Nanobody design notes: pentapeptide repeat-containing protein from Sphingomonadales bacterium EhC05

The target is a pentapeptide repeat-containing protein from Sphingomonadales bacterium EhC05, and the binder is a nanobody.

Target sequence: MKRRTPAIYKFALTCAAFGLGLTAAPAAMAACSDPAGPGVNWVGCDLRHIRLKGADLSGAYLERANLSEMNLTDVNLNGANLTSADLSGSGLGGASLTGAFITGANLSRTNLSGVPMQGVYLSSSNLRGANLRGTNLSRATLNDTDLSGADLSNANFQDAVLRKANLTGADLRGANLSGAKLDMAIWIDGKTTCTPGPKGECIPYR
Starting binder sequence: EVQLVESGGGLVQAGGSLRLSCVASGITISNDPMAWYRQPPGNERDWVATITPFGTFYADSVKGRFTVSRDNAKNTLYLQMNSLEPEDTATYYCWDEFDDIWGQGTLVTVSS

The predicted pose of the binder on its target:
């Protein structure tokens, strides 16, 4: 597939950050042409035409970035801020997301199988139909997350917070839910609303 | 009893600073995802900042002006608010997202 580079107003992208005297320290303005690297500021950037396989994006600022339908194989996103980012349909094989902040993001139909995601903050995100097979989501925060239709087989949710999560049609075979907080989650049958048990199990409301 | 108690709110002029505190009792907050939210008069609660064991994260409207931190020895969450603007006027709440516990709020009023 040919690379598509939109007509970039190079001066406008960089000079909007520098020329206005609008500072929020330490927030530098995004420069979408900056090279990939730890802590890169790509807030609001459309990254769909950049090759990111194997990139180190640890701690990157990716709020509202468009990363949809991309090959993100082997990318390090540990501790990255992906608030409201679009990763829908992307493949993250070999990537890592440990401690990433992913509130309100679109991760529908992503391939996240086997990805380390310990302590990830996913609250209010869309994970419909995502492949999370074998992921480590221990101590993750997934409140109000849409996990409907997701493959969660063999995933580790030890001590995860799943309050009000939608698990309708999800595959939980072999998943570890020890210590998980499931109050008000919609269970895999799409009909049971969980009440919390002292061990984090889903106790159907009656 | 488990509770979070905010303090440090008050009246401040635009351009001023305040430091909010949120003292936890009955739980230990040192490894929990903790957040500050604010509710402007007549509006819904808006996210302000979050601290996790992996870092700190901020809403765009406060980035560079506000700093969230915690002191584990005092079991206390802080919000340092600098360069305050009238739009920062709100009741500020701390939240332990892991245990789903909210404080009662502290009012911040920023006058021009």
């Amino acid at each position: 597939m040919k690379r598509r580079t939109p007509a970039i107003y190079k001066f406008a992208l960089t000079c909007a950050a520098f020329g206005l005297g609008l500072t929020a320290a330490p927030a530098a303005m995004a420069a979408c042409s900056d090279p990939a690297g730890p802590g890169v500021n790509w807030v609001g950037c459309d990254l769909r035409h950049i090759r990111l396989k194997g990139a180190d994006l640890s701690g990157a600022y990716l709020e509202r970035a468009n990363l949809s339908e991309m090959n993100l194989t082997d990318v390090n996103l540990n501790g990255a801020n992906l608030t409201s980012a679009d990763l829908s349909g992307s493949g993250l094989g070999g990537a890592s997301l440990t401690g990433a902040f992913i509130t309100g993001a679109n991760l529908s139909r992503t391939n996240l199988s086997g990805v380390p995601m310990q302590g990830v903050y996913l609250s209010s995100s869309n994970l419909r139909g995502a492949n999370l097979r074998g992921t480590n989501l221990s101590r993750a925060t997934l409140n109000d997350t849409d996990l409907s239709g997701a493959d969660l087989s063999n995933a580790n949710f030890q001590d995860a917070v799943l309050r009000k999560a939608n698990l309708t049609g999800a595959d939980l075979r072999g998943a570890n839910l020890s210590g998980a907080k499931l109050d008000m989650a919609i269970w895999i049958d799409g009909k049971t609303t969980c009440t919390p048990g002292p061990k984090g199990e889903c106790i159907p409301y009656r | 009893e488990v509770q979070l108690v905010e303090s440090g709110g008050g009246l401040v002029q635009a351009g001023g600073s305040l430091r909010l505190s949120c003292v936890a009792s009955g739980i230990t907050i040192s490894n929990d995802p903790m957040a500050w939210y604010r509710q402007p008069p007549g509006n819904e609660r808006d996210w302000v900042a979050t601290i996790t064991p992996f870092g700190t994260f901020y809403a765009d409207s406060v980035k560079g002006r506000f700093t969230v931190s915690r002191d584990n020895a005092k079991n206390t969450l802080y919000l340092q608010m600098n360069s305050l603007e009238p739009e920062d006027t709100a009741t500020y709440y701390c939240w332990d997202e892991f245990d789903d516990i909210w404080g009662q709020g502290t009012l911040v009023t920023v006058s021009s």

Both the complexes and the binding outcomes described here were computed from models, not measured at the bench. Residues are numbered sequentially along each chain.

1. The first design made one mutation, F to Y at position 57 in CDR2. It was worth a look, because it was predicted to impair binding to the target badly, and the starting design stayed as the current lead. In the starting model, the binder's F57 packed against N81 and F101 of the target. With Y57 the model no longer placed the side chain with any confidence. The two residues differ only by a hydroxyl, so a likely reason is that this added polar group was poorly accommodated beside the aromatic F101.

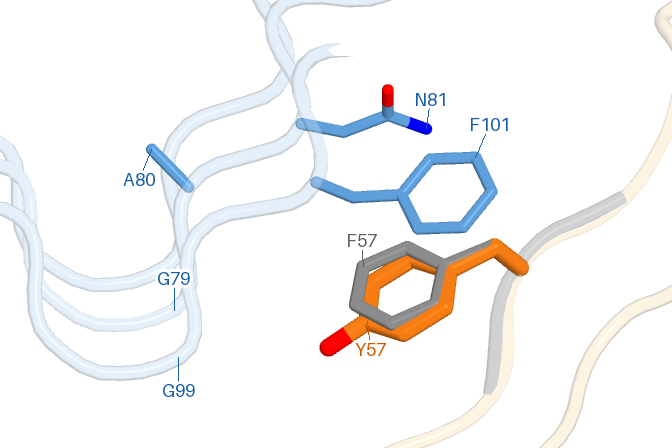
F57Y, with the old side chain in gray and the new one in orange, laid onto the earlier design's pose near target residues N81 and F101 in blue. The close-ups each come from a single predicted structure, whose polar contacts are dashed; a bond that most other predictions lack is treated as absent in the text.

2. F to L at position 57 and F to W at position 98, applied together to this binder, yielded a looser predicted binder of the target, though the drop was not among the largest kind. The lead was unchanged. F98, in CDR3, had packed on the target's V161 and K181, while its backbone hydrogen-bonded to R163. Neither L57 nor W98 was placed reliably in the new model. L57 gave up an aromatic ring and W98 brought a bulkier one, but the two changes came together, so the loss can't be assigned to either.

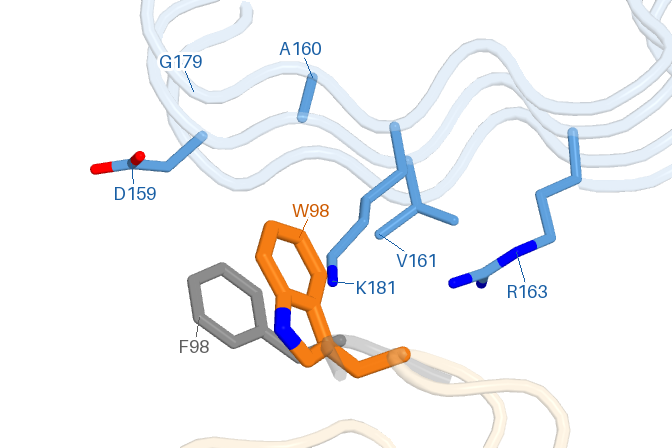
F98W, near target residues V161, R163 and K181.

3. F to Y at position 54 in CDR2, together with F to Y at position 98, appeared beneficial to binding in the predictions. The gain was a plain one, and this design became the current lead. Y54 kept the contacts F54 had made with T98, G99 and G119 of the target. Y98 still packed on V161 and K181, kept its backbone hydrogen bond to R163, and added packing on R139. The pose also shifted. The extra contact at R139 may have helped, since a tyrosine keeps the aromatic ring while tolerating polar neighbors better, but the two mutations weren't separated.

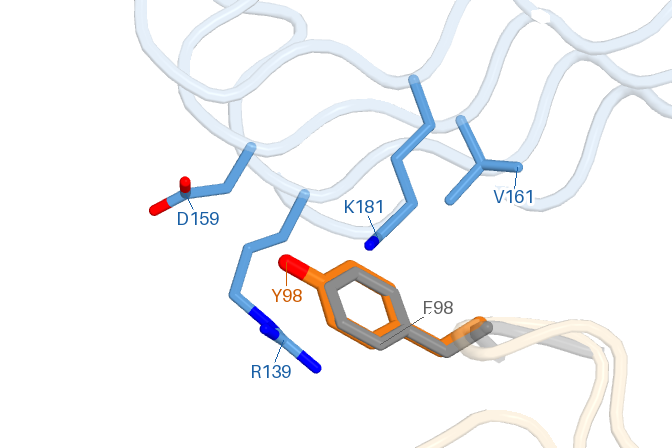
F98Y, near target residues R139, V161 and K181.

4. Consider D to T at position 32 in CDR1 with D to I at position 99 in CDR3. Relative to the current lead, the predicted affinity of this binder for the target was lowered, and by a lot, so the lead was kept. In the lead, D32 formed a salt bridge with the target's R139, and D99 formed another with K181. Neither replacement carries a charge, so neither could restore its salt bridge, and the model settled on no dependable position for either. Losing both charges probably hurt, though the design doesn't show which mattered more.

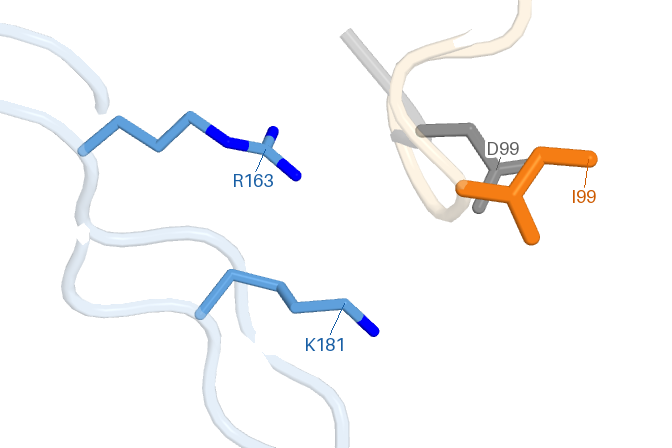
D99I, near target residues R163 and K181.

5. N to V at position 31 in CDR1, paired with Y to N at position 54, weakened predicted binding to the target strongly. The lead was not replaced. N31 had used its backbone to hydrogen-bond with R139, and V31 kept no lasting contact with the target. At position 54, the tyrosine had covered T98, G99 and G119, whereas N54 reached only G99. The smaller, non-aromatic side chain at 54 plausibly accounts for the lost packing there, but the overall penalty belongs to the pair.

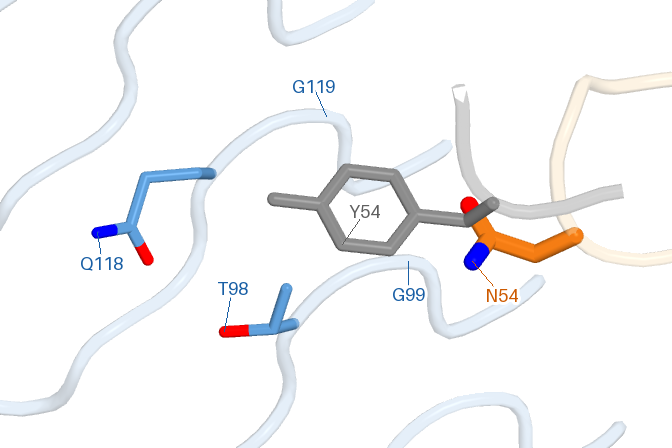
Y54N, near target residues T98, G99 and G119.

6. Consider T to I at position 50 in CDR2 combined with Y to N at position 54, which tended to worsen binding severely in the predictions. The earlier lead was carried forward. T50 had packed on the target's F101, and Y54 on T98, G99 and G119. This time the model was unsure of both new side chains. N54 again offered less surface than the tyrosine, which fits a loss at that position, but it had a partner in this design too. Whether I50 was harmful by itself remains open.

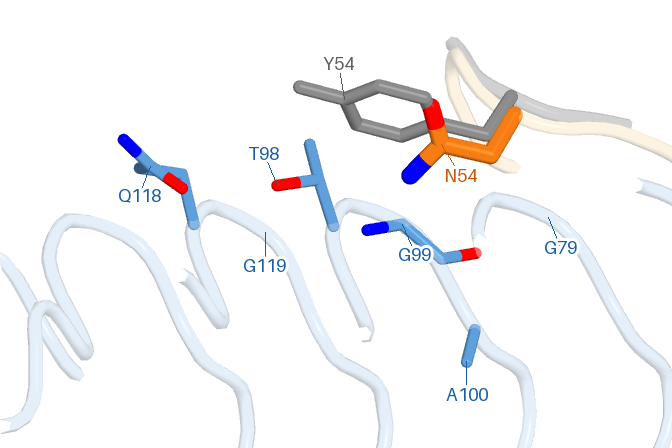
Y54N, laid onto the earlier design's pose near target residues T98, G99 and G119.

7. Y to F at position 54 with D to P at position 100 in CDR3 was worth a look, because it was predicted to impair binding to the target by a wide margin. The lead held its place. Y54 had packed on T98, G99 and G119, and D100 on the target's R163. Neither F54 nor P100 was modeled with confidence. Proline removed the negative charge near R163, which may have contributed. The phenylalanine only restored what the starting design carried at position 54, but the two effects can't be separated here.

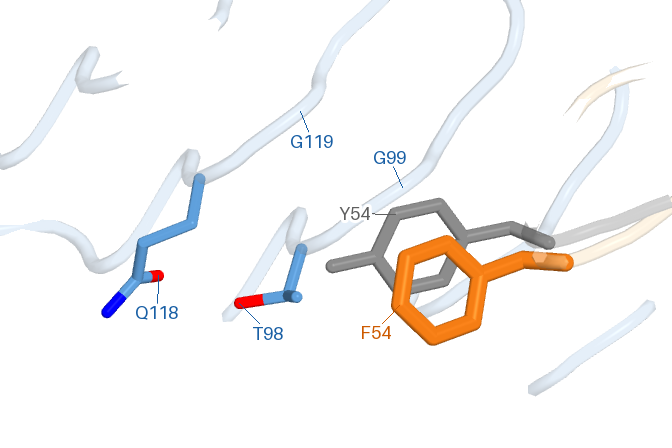
Y54F, laid onto the earlier design's pose near target residues T98, G99 and G119.

8. P to Y at position 33 in CDR1, applied to this binder, yielded a much looser predicted binder of the target, and the lead stayed put. This was a single mutation, so the result can be pinned to it. P33 had packed against Y121 of the target. Tyrosine is considerably larger, and its position in the new model was uncertain. The added bulk was perhaps too much for the space that the compact proline had filled.

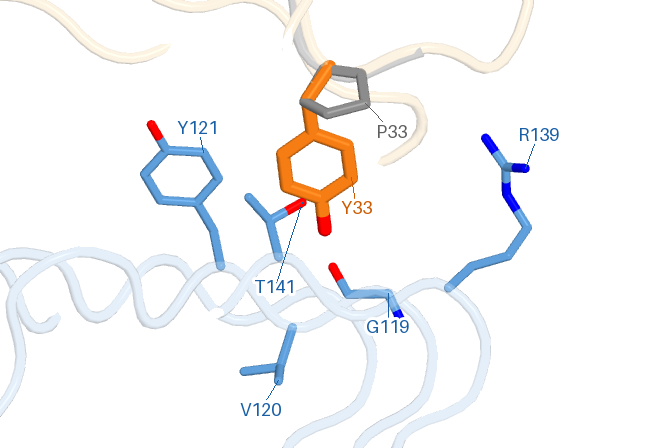
P33Y, laid onto the earlier design's pose near target residues Y121 and R139.

9. P to D at position 33 and Y to K at position 98 together appeared highly detrimental to binding, going by the predictions. The design was not carried forward. P33 had packed on Y121, while Y98 had packed on R139, V161 and K181 and hydrogen-bonded to R163 through its backbone. Both new side chains were left without a trustworthy placement. A lysine at 98 sets a positive charge beside the target's own R139 and K181, so repulsion is a reasonable suspicion, although D33 may have cost something as well.

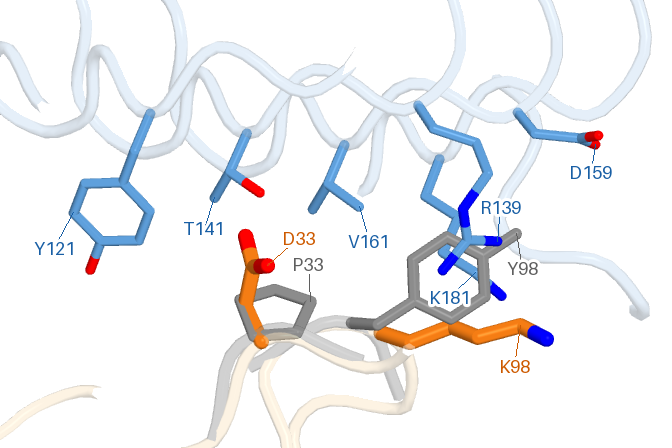
P33D and Y98K, laid onto the earlier design's pose near target residues Y121, R139, V161 and K181.

10. Consider E to V at position 97 in CDR3. Relative to the current lead, the predicted affinity of this binder for the target was greatly lowered, and the lead remained. E97 was the busiest residue at the interface: it hydrogen-bonded to Y121, S123 and N143 of the target, packed on Y121 and T141, and made a backbone hydrogen bond to R163. V97 had no confidently modeled position. A valine side chain can't form hydrogen bonds, which probably explains much of the fall.

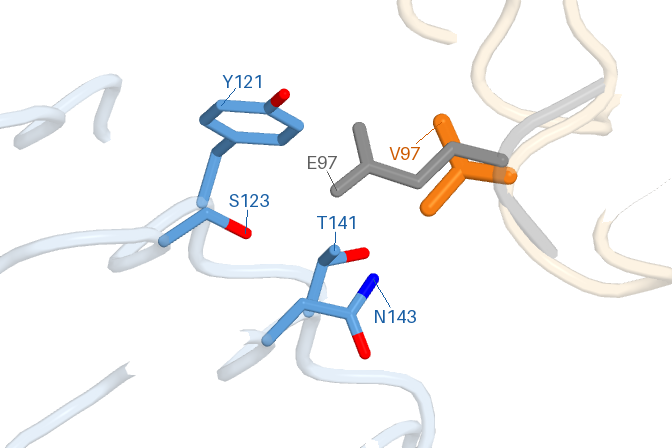
E97V, laid onto the earlier design's pose near target residues Y121, S123, T141 and N143.

11. E to D at position 97 weakened predicted binding to the target, less drastically than the valine had, but enough to leave the lead in place. D97 kept its hydrogen bonds to Y121 and N143, its packing on Y121, and the backbone hydrogen bond to R163. It lost the hydrogen bond to S123 and the packing on T141, and the pose shifted. Aspartate has the same charge as glutamate but a shorter side chain, so reach seems to matter here as well as polarity.

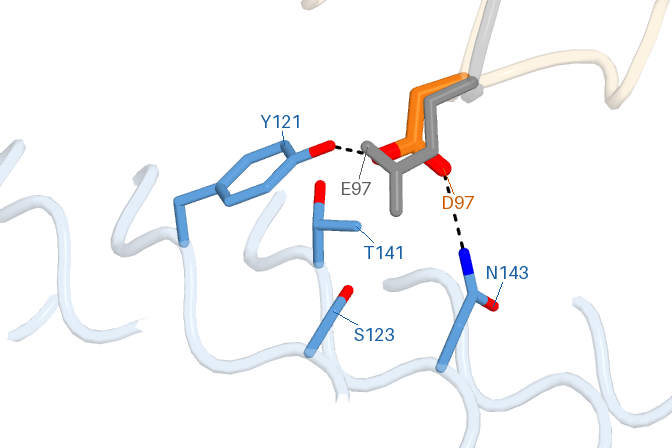
E97D, with the old binder laid onto the new pose, near target residues Y121, S123, T141 and N143.

12. Consider Y to F at position 54 with D to N at position 100, which tended to worsen binding sharply in the predictions. The lead was kept. The contacts at stake were Y54's packing on T98, G99 and G119 and D100's packing on R163. As when F54 was paired with P100, the model could place neither new residue securely. Asparagine is close to aspartate in size but uncharged, so the missing negative charge near R163 may be part of the cause. F54 is again a possible contributor.

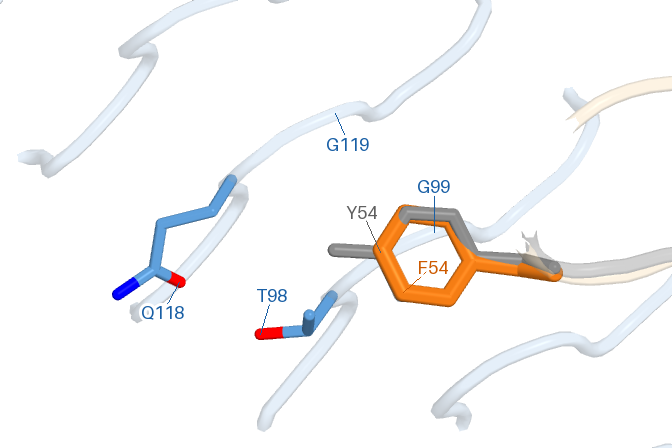
Y54F, laid onto the earlier design's pose near target residues T98, G99 and G119.

13. Y to I at position 98 was worth a look, because it was predicted to impair binding to the target heavily. The lead went unchanged. Y98 had packed on R139, V161 and K181, with its backbone hydrogen-bonded to R163, and I98 was not modeled in any reliable position. As the only mutation in the design, it shows that a greasy side chain isn't enough at 98. The loss of the aromatic ring, which could lie against both greasy and charged neighbors, is a likely reason.

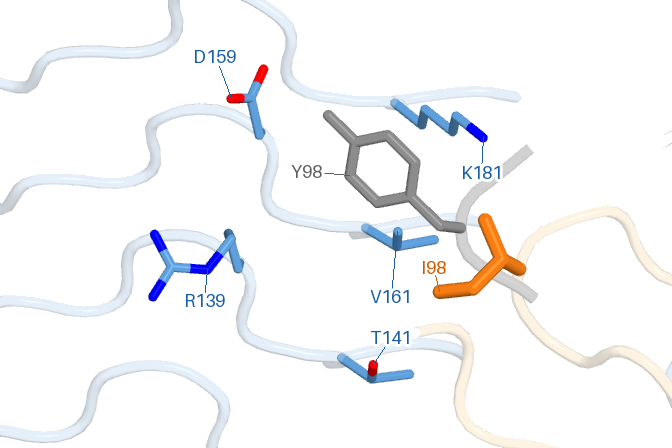
Y98I, near target residues R139, V161 and K181.

14. N to S at position 31 and Y to R at position 54, applied to this binder, yielded a far looser predicted binder of the target. The lead was retained. N31 had contributed a backbone hydrogen bond to R139, and Y54 its packing on T98, G99 and G119. The model gave no firm position to S31 or R54. Arginine replaces an aromatic ring with a long, charged chain, which may suit this small, uncharged patch poorly. S31 could also have played a part.

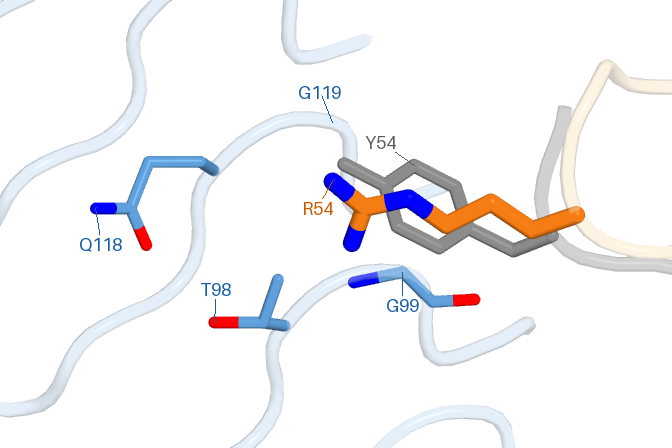
Y54R, near target residues T98, G99 and G119.

15. D to I at position 99 with D to E at position 100 appeared strongly detrimental to binding in the predictions, so the lead carried on. D99 had formed a salt bridge with K181, and D100 had packed on R163. I99 can't make that salt bridge, which is the simplest explanation for the loss. E100 kept the negative charge but lengthened the side chain. Both residues were modeled without confidence, so a cost from E100 can't be ruled out.

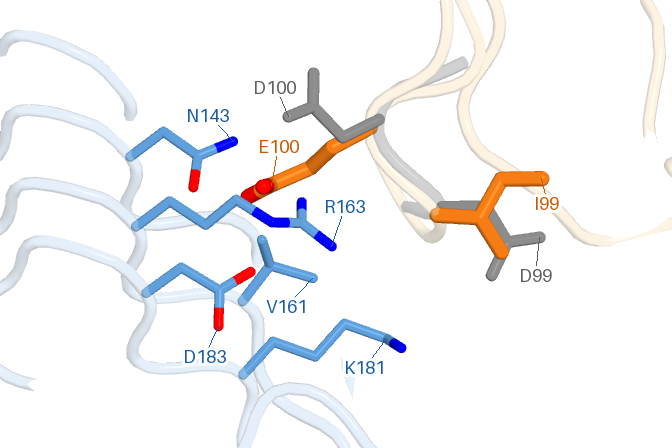
D99I and D100E, laid onto the earlier design's pose near target residues R163 and K181.

16. Consider F to I at position 57. Relative to the current lead, the predicted affinity of this binder for the target was raised, a plain gain from a single mutation, and the design became the new lead. I57 still packed on F101 but let go of N81. The pose shifted and the neighbors rearranged: T52 now packed on F101, T50 moved from F101 to Y121, and W47 lost its contact with F101. A smaller greasy side chain may have let CDR2 settle better around F101.

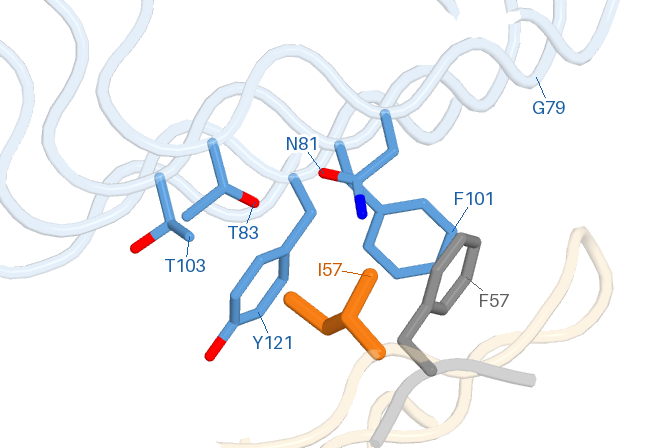
F57I, near target residues N81, F101 and Y121.

17. T to D at position 52 in CDR2 weakened predicted binding to the target severely, and the lead was not displaced. T52 had packed on F101, a contact that came with the previous change of lead. D52 could not be placed with confidence. Setting a negative charge against a greasy aromatic ring is generally unfavorable, and that probably explains the result of this single mutation.

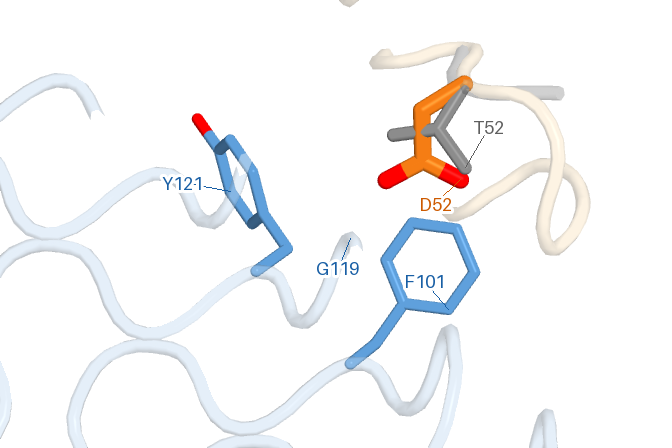
T52D, laid onto the earlier design's pose near target residues F101 and Y121.

18. Consider G to D at position 55 in CDR2, which tended to worsen binding greatly in the predictions. The lead stood. G55 had made only marginal contact with F101, so there was little direct packing to lose. D55 brought both bulk and charge to a spot where there had been no side chain, and its modeled position was unreliable. Either property could be to blame, and the contacts don't say which.

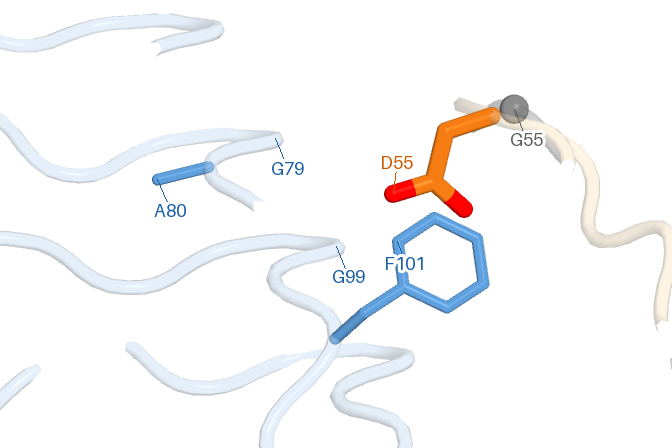
G55D, laid onto the earlier design's pose near target residues G99 and F101.

The best design overall was therefore the one carrying F54Y, F98Y and F57I, with a large predicted improvement over the starting binder. Its modeled interface is only moderately confident.

Final binder sequence: EVQLVESGGGLVQAGGSLRLSCVASGITISNDPMAWYRQPPGNERDWVATITPYGTIYADSVKGRFTVSRDNAKNTLYLQMNSLEPEDTATYYCWDEYDDIWGQGTLVTVSS

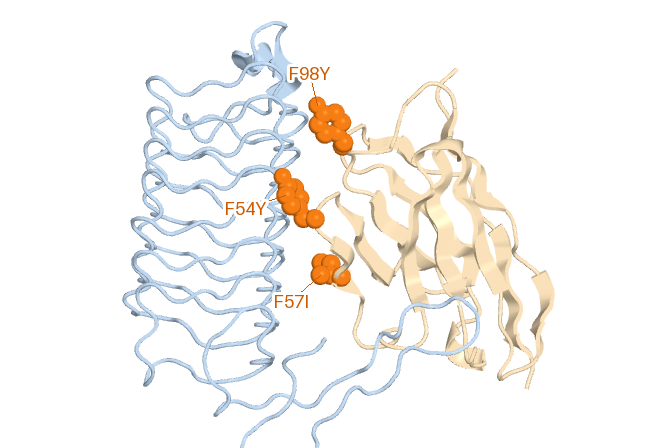
The whole final complex, with the target in pale blue, the binder in pale orange, and the side chains that differ from the start as orange spheres.

The predictions favor a binder that meets this target with a greasy CDR2 and a polar, acidic CDR3. In CDR2, position 57 wants a compact, greasy side chain against F101. Isoleucine did best there, tyrosine did badly, and leucine was tried only alongside W98. Position 52 should stay uncharged near F101, and position 55 is best left as glycine. Position 54 favors a tyrosine over T98, G99 and G119. Asparagine, arginine and phenylalanine all appeared in losing designs there, but always with a second mutation, so that preference is tentative.

In CDR3, E97 is the clearest anchor. It needs both its polar group and its full length to reach Y121, S123, T141 and N143. Position 98 favors tyrosine among R139, V161 and K181; isoleucine failed there alone, and lysine failed in company. Acidic residues at 99 and 100 suit the positive charges of K181 and R163, though neither position was tested by itself.

In CDR1, P33 should stay compact against Y121. D32 probably earns its place through R139, and N31 is best left alone, but both were changed only in combination. The framework salt bridges from D60 to R64 and from K63 to E63 were never tested, so keeping them is the cautious choice. Above all, the predictions warn against placing charge beside F101, removing the acids that face the target's basic residues, and adding bulk at P33.